Binder substitutions against a STAS/SEC14 domain-containing protein

The target was a STAS/SEC14 domain-containing protein from an Anaerolineae bacterium.

Target sequence, possibly one domain of the protein: MSYQITKHLEDRYIVVEHGEDYDVQTEVQNVIGDTIAIFNSVEKPIFVILDFSKAKLNFQDVLVGGNAAARGEDSPFSHPKVRQTLFVTNNRALKMSADGFKNEVFGGHDIPVFDSVDQALAYIRSKRWASA

Starting minibinder: MNLTPEERAEYKKGLRALIAFLRVQLEVFQKGLADGDPSFSPEEFSSFIALIERMIADAERKLNQ

Backbone model:
């Protein structure tokens, strides 16, 4: 499996781990489809941790994945069941590209970037998860 | 080219969305270069910008076909 989704729905988050063998060109639509199915199954909004710390993405991969994720009514970034999307990565191009999602053309999403899942979890806890 | 009218419309809609996304990314990386952001060398920024510009030009060409 080149990616794995771990559900922590009692705590209102999921982790999407992208592995070393993850190929954005052939797999991004599968990841999007799997996450959208989870979003449609939950009653309350959840945080989404997109963990790219193990993935090997070149710049074109970052652009392809970013475009795929930004498009469409069911985008993981703008889905009503998504409280906030968080990136975990050391990829400098992905970090810089993430600023583009703040543009209102793509919904103005603030996507915080962390070095580790533990840091992303600390952020989630600081937001006092009490939504409906 | 064997696209139905509906498939052709959806294809062009996708190209327009791609161009819009790439233009936002172009602005981000152009600002990084202009600001001297230490994430990349000027040569690396220029290479990224050139790739984005080529992808926009290719998408625009396809849109006008």
């Amino acid at each position: 499996m080149s990616y794995q989704i771990t559900k922590h729905l009692e705590d209102r988050y999921i982790v999407v781990e992208h592995g070393e063998d993850y190929d954005v060109q052939t797999e991004v639509q599968n990841v999007i489809g799997d996450t959208i199915a989870i979003f449609n199954s939950v009653e309350k909004p959840i945080f989404v941790i997109l963990d790219f710390s193990k993935a090997k993405l070149n710049f074109q991969d970052v652009l392809v994945g970013g475009n795929a994720a930004a498009r469409g009514e069911d985008s993981p970034f703008s889905h009503p069941k998504v409280r906030q999307t968080l990136f975990v990565t050391n990829n400098r191009a992905l970090k810089m590209s993430a600023d583009g999602f703040k543009n209102e053309v793509f919904g103005g999403h603030d996507i915080p970037v962390f070095d580790s899942v533990d840091q992303a979890l600390a952020y989630i806890r600081s937001k006092r998860w009490a939504s409906a | 080219m064997n696209l139905t009218p509906e498939e052709r419309a959806e294809y062009k809609k996708g190209l327009r969305a791609l161009i819009a996304f790439l233009r936002v990314q172009l602005e981000v990386f152009q600002k990084g270069l202009a600001d001297g952001d230490p994430s990349f060398s000027p040569e690396e920024f220029s290479s990224f910008i050139a790739l984005i510009e080529r992808m926009i030009a290719d998408a625009e060409r396809k849109l006008n076909q």

Every structure and binding effect described here was predicted by computation, and none was measured.

The first candidate carried F29→E in the binder's helix 1, where the phenylalanine had rested against the target's F59, M96 and S97. Predicted binding deteriorated sharply versus the starting design, which remained the baseline. The complex could not be modelled reliably, so there were no new contacts to inspect. The likely problem was that an aromatic ring in a largely nonpolar site had given way to a carboxylate, which is costly to remove from water.

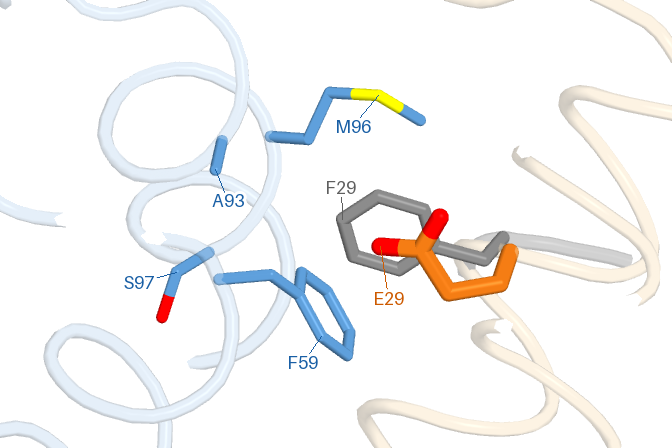
F29→E with target residues F59, A93, M96 and S97; the old side chain is gray, the new one orange and the target's residues blue. These views use one predicted model apiece and draw its polar contacts as dashes; the description keeps to bonds found in a majority of the models.

G14→D added a side chain in helix 1 where glycine had only grazed the target's loop residue R71. Taken on its own, the substitution appeared to favor binding in the model. The aspartate lay against that arginine and formed a salt bridge with it, while binder F21 gained contact with target A70. Pairing with a nearby positive charge probably accounted for the gain, and G14→D became part of the baseline.

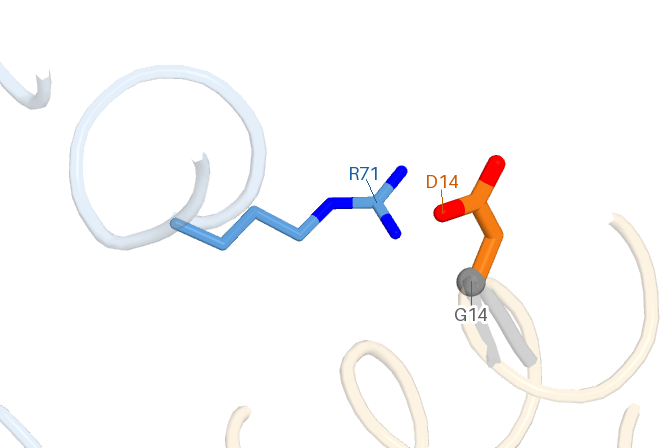
G14→D beside the target's R71.

In helix 2, F48→M replaced a ring that had leaned on the target's F59. Versus the baseline, this candidate was predicted to bind better. Methionine kept that contact and also reached target A93. Its flexible, unbranched side chain may have fitted between the two residues more easily than a rigid ring, while keeping the site nonpolar. It was carried forward alongside G14→D.

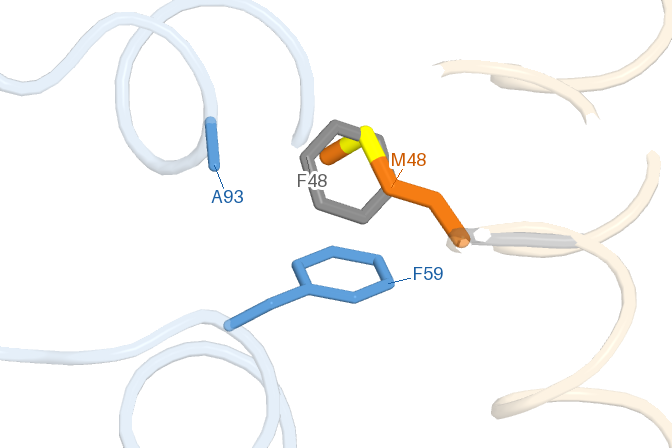
F48→M with the target's F59 and A93.

Next came G32→R, at a helix 1 glycine that had made no consistent contact with the target. Predicted binding held steady, and the baseline kept its glycine. The arginine lay along target M96 and formed a salt bridge with target D99, but binder D37 lost its contact with that methionine and binder M48 lost target A93. The gains and losses may have cancelled, which is a reason to judge a new salt bridge together with what changes around it.

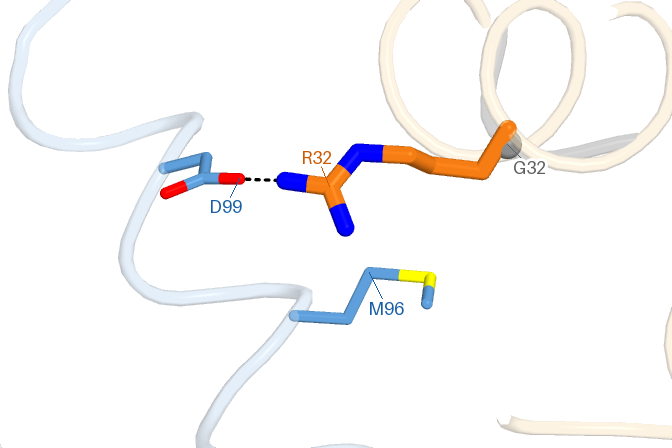
G32→R with the target's M96 and D99.

F29→K put a lysine in place of the helix 1 ring that contacted the target's F59, M96 and S97. On its own, it appeared to disfavor predicted binding strongly, and it was dropped. As with glutamate, no dependable bound structure emerged. Since both signs of charge fared so poorly, the likely cause was placing any charge in this site, together with losing the ring's packing.

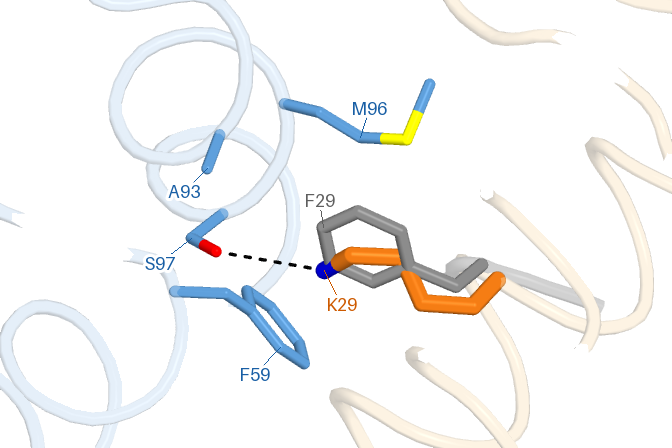
F29→K among the target's F59, A93, M96 and S97.

In the loop between the binder's helices, S39→A changed a residue whose backbone had hydrogen-bonded to target R92. The candidate was predicted to bind about as well as the baseline and was not adopted. Alanine made the same hydrogen bond. Because the bond came from the main chain, the serine hydroxyl was apparently dispensable.

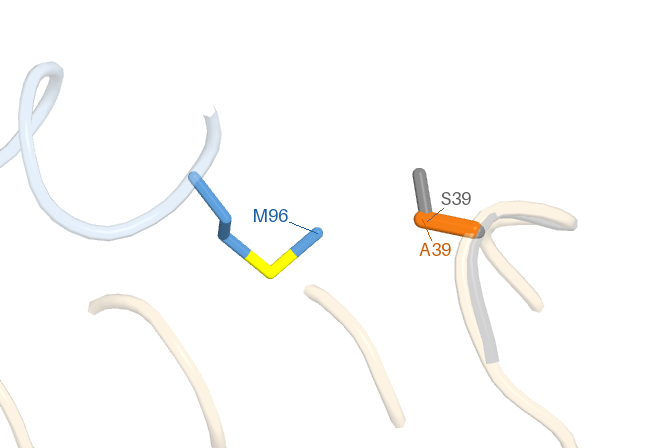
S39→A, shown with the target's M96.

L51→Q exchanged a helix 2 leucine, which had sat against the target's F59 and Q60, for a polar residue of similar size. Computed binding held steady, so leucine stayed. Glutamine only brushed those target residues, and binder M48 lost contact with target A93. That this cost so little suggested that the leucine's packing was a minor part of the interface.

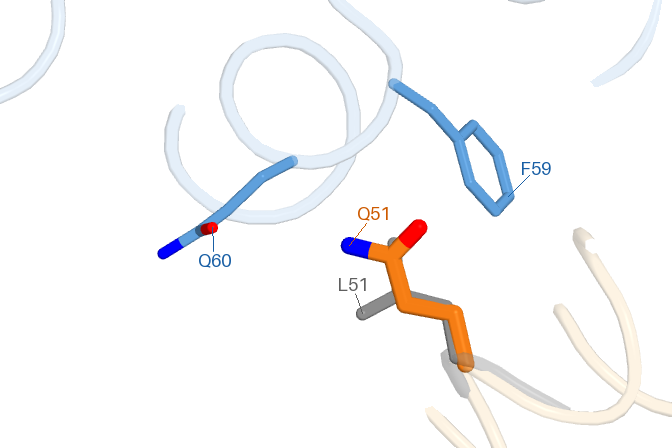
L51→Q with the target's F59 and Q60.

L22→E placed an acid in helix 1 where the baseline's leucine touched target L63. Taken alone, it appeared to disfavor binding in the prediction and was discarded. Glutamate made no lasting contact with the target, and binder M48 again came away from target A93. The loss of nonpolar packing between the two leucines was a plausible cause, since a carboxylate is a poor partner for a hydrocarbon side chain.

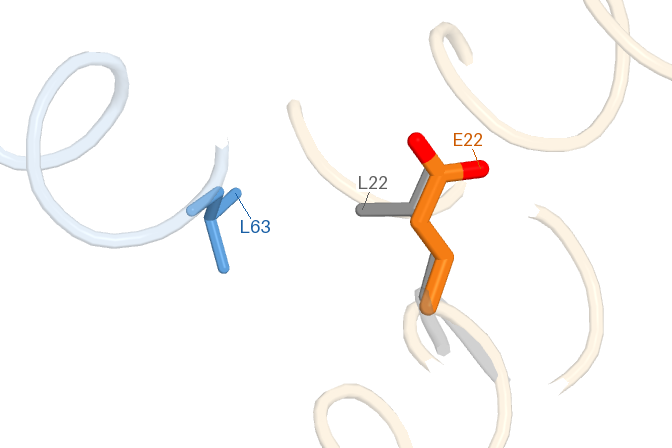
L22→E beside the target's L63.

A20→V enlarged a helix 1 alanine that had only just reached the target's F106. Versus the baseline, the candidate was expected to bind better. Valine settled against target V105, the neighboring residue in the same loop. Its extra methyl groups probably covered nonpolar surface that alanine was too short to reach. The baseline now carried G14→D, F48→M and A20→V.

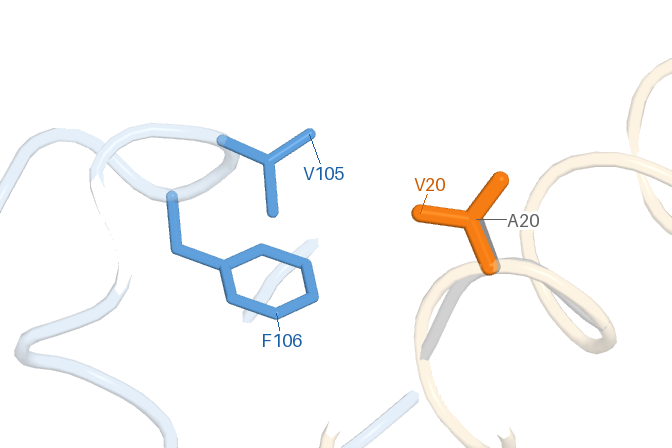
A20→V with the target's V105 and F106.

With L22→D, aspartate took the place of the helix 1 leucine that met target L63. Predicted binding deteriorated versus the baseline, which was left unchanged. Aspartate found no stable partner on the target. Binder F21 picked up target A70, a contact that came and went between models, while binder M55 lost target Q60. Both acids had thus given up the leucine's contact, suggesting that this position needed nonpolar packing that neither could supply.

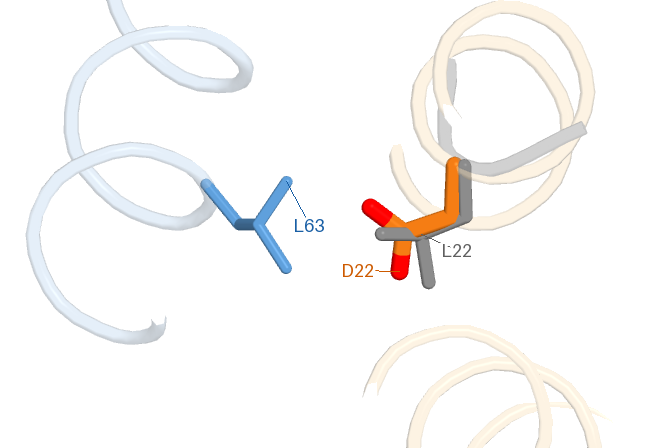
L22→D beside the target's L63.

D37→S shortened a binder loop residue that had lain against target M96 and removed its charge. By itself, the substitution appeared binding-neutral in the model and was not kept. Serine made only glancing contact with the methionine. An aspartate against a nonpolar side chain had probably contributed little in the first place.

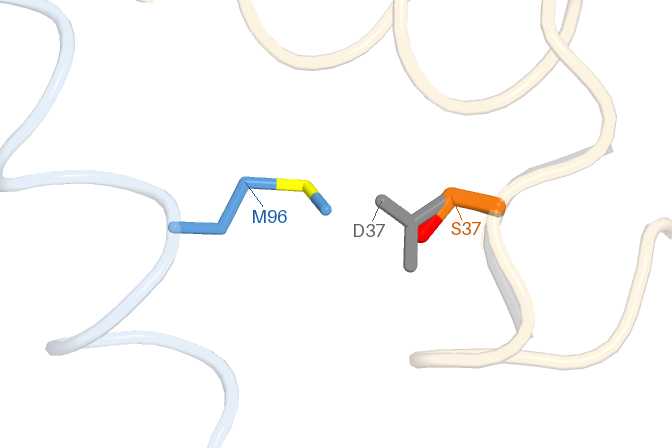
D37→S beside the target's M96.

In helix 2, I52→M replaced an isoleucine in contact with target F59. Versus the baseline, it was predicted to bind about equally well, and isoleucine was retained. Methionine touched both F59 and L63 of the target. Binder F21 gained target A70 and binder E44 formed a salt bridge with target R92, but the binder's L51 and M55 both lost target Q60. The longer nonpolar side chain seemed to redistribute contacts without a net benefit.

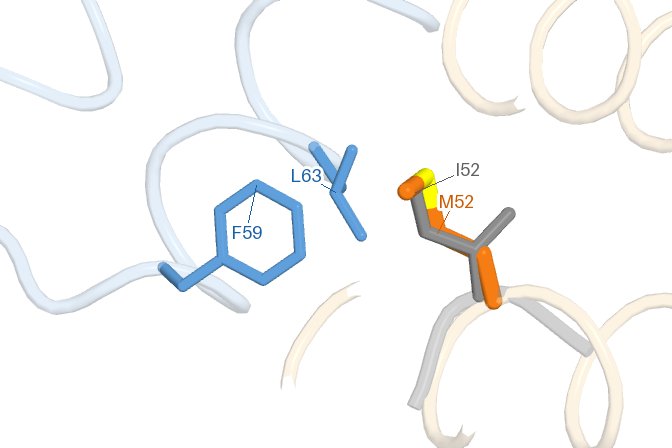
I52→M with the target's F59 and L63.

F29→Y added a hydroxyl to the helix 1 ring seated against the target's F59, M96 and S97. Modelled binding held steady, and the baseline kept phenylalanine. Tyrosine preserved the packing and added hydrogen bonds to target S97 and the backbone of target A93. Binder F21 gained target A70, whereas binder L22 lost target L63 and the binder's L51 and M55 lost target Q60.

Set beside glutamate and lysine, tyrosine suggested that an uncharged aromatic ring was what suited this site. Its hydrogen bonds may only have repaid the lost contacts and the cost of taking a hydroxyl out of water.

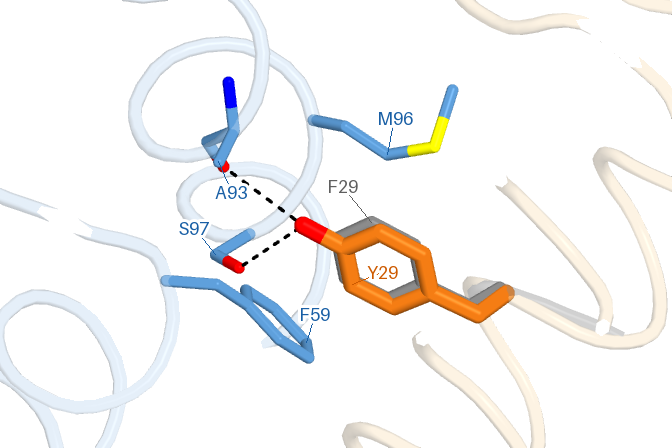
F29→Y among the target's F59, A93, M96 and S97.

E44→R reversed the charge of a helix 2 residue that had been in marginal contact with target R92. Taken on its own, it appeared neutral for predicted binding and was not carried forward. The new arginine merely skimmed target F59. Neither side chain engaged the target closely, which probably explained why the sign of the charge mattered so little.

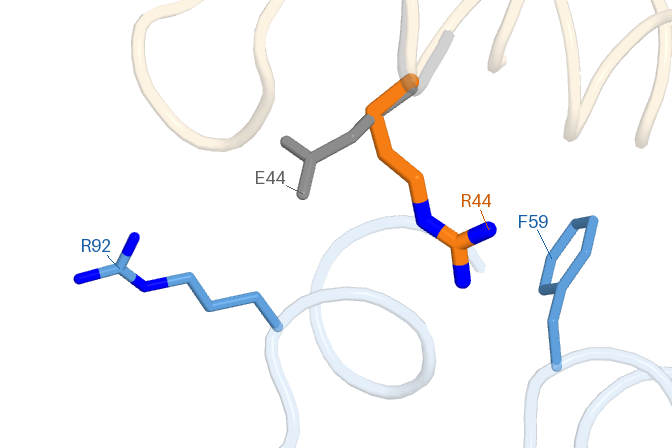
E44→R with the target's F59 and R92.

L18→N introduced an amide in helix 1 where leucine had pressed against target N67. The candidate was predicted to bind worse than the baseline and was set aside. Asparagine still touched the same residue, and binder F21 gained target A70, so the contacts did not explain the decline. A poorer fit or asparagine's weaker tendency to form a helix might have contributed.

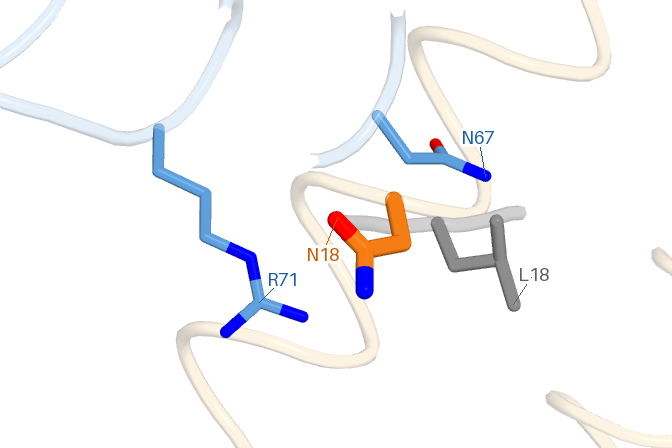
L18→N with the target's N67 and R71.

F21→L removed a helix 1 ring that had spanned the target's L63, G66, N67, F101 and F106. Computed binding deteriorated versus the baseline, so phenylalanine stayed. Leucine still reached the target's G66, N67 and F106 but missed its L63 and F101. Binder Q25 also lost a hydrogen bond to target S97, and binder F29 lost contact with that serine. The larger ring seemed necessary to fill this site, and it may also have helped keep neighboring binder residues seated.

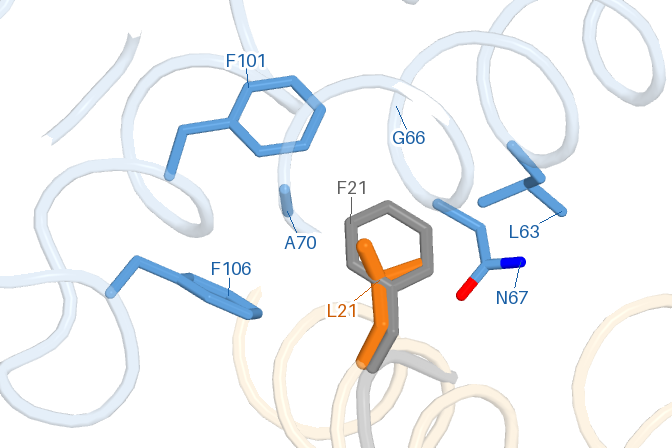
F21→L among the target's L63, G66, N67, A70, F101 and F106.

I52→N put a polar side chain in helix 2 where isoleucine had met target F59. On its own, it appeared to disfavor binding in the model and was not retained. Asparagine contacted target L63 instead. The binder's F21 and F29 gained the target's A70 and A93, respectively, while binder V20 lost target V105. Since methionine had been tolerated, the position probably needed a nonpolar group against target F59 more than any exact shape.

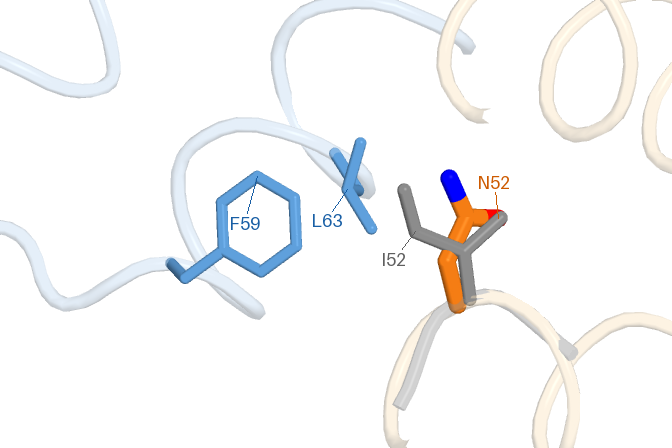
I52→N with the target's F59 and L63.

V24→N changed a helix 1 valine that had nestled against the target's G100, N103 and F106. Versus the baseline, it was expected to bind about equally well, and valine remained. Asparagine kept the target's G100 and F106 but not its N103. Binder V20 lost target V105, and binder F21 gained target A70. This spot beside a target loop may have been open enough to water to accommodate a small amide.

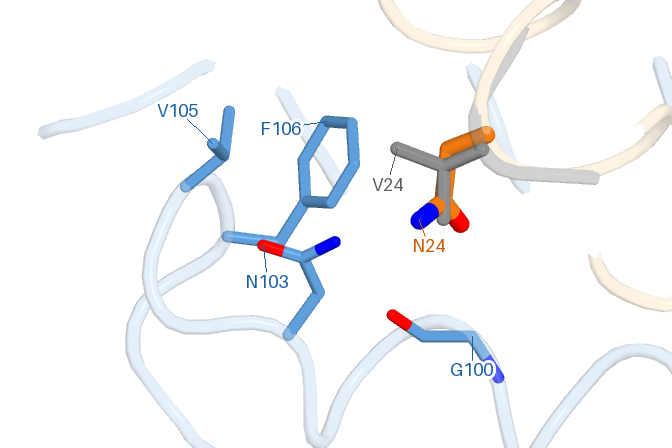
V24→N with the target's G100, N103, V105 and F106.

L18→I swapped the helix 1 leucine facing target N67 for its isomer. Predicted binding deteriorated versus the baseline, and the substitution was dropped. Isoleucine kept the contact, the binder's F21 and L51 gained the target's A70 and L63, respectively, and binder M55 lost target Q60. These shifts offered no clear explanation. With both asparagine and isoleucine disfavored, leucine's particular shape or its suitability for a helix seemed more relevant than hydrophobicity alone.

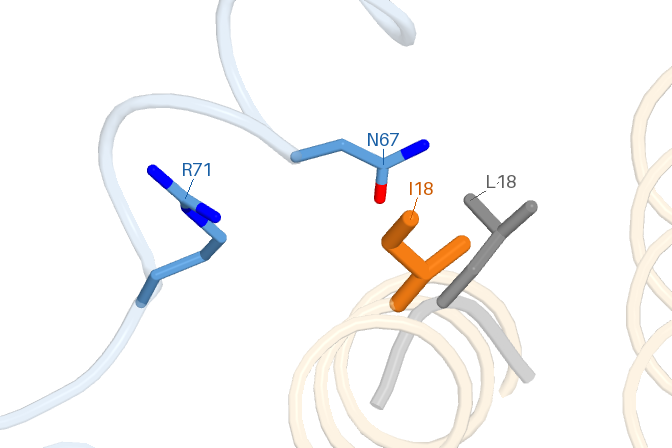
L18→I with the target's N67 and R71.

The best design overall combined G14→D, A20→V and F48→M. It was predicted to bind far better than the starting design, and its interface was modelled with confidence.

Final sequence: MNLTPEERAEYKKDLRALIVFLRVQLEVFQKGLADGDPSFSPEEFSSMIALIERMIADAERKLNQ

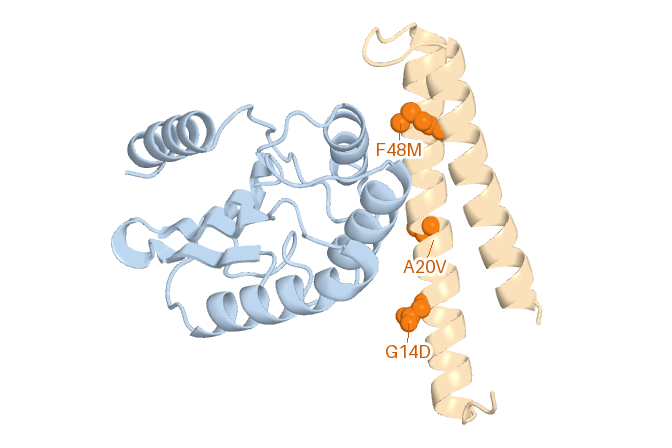
The whole final complex, with the target in pale blue, the binder in pale orange and the side chains that differ from the start as orange spheres.

Against this target, the predictions favored a mostly nonpolar interface built around aromatic residues in binder helix 1. Phenylalanine at binder position 21 bridged the target's L63, G66, N67, F101 and F106, and phenylalanine or tyrosine at 29 covered the target's F59, M96 and S97. Around these, the models preferred leucine at 18 against target N67, leucine at 22 against target L63, and isoleucine or methionine at 52 against target F59. Binder Q25 hydrogen-bonded to target S97, and the binder's V28, F40, F45 and M55 added packing, but none of these was varied, so their importance went untested.

The predicted gains came from matching a side chain to a nearby feature: aspartate at binder position 14 for target R71, valine at 20 for target V105, and methionine at 48 for the target's F59 and A93. The substitutions tried at binder positions 24, 32, 37, 39, 44 and 51 made little difference, even when one added a salt bridge. The predictions argued most strongly against a charge at binder position 29, and also against an acid at 22, asparagine at 52, shrinking the ring at 21 to leucine, and replacing the leucine at 18 with asparagine or isoleucine.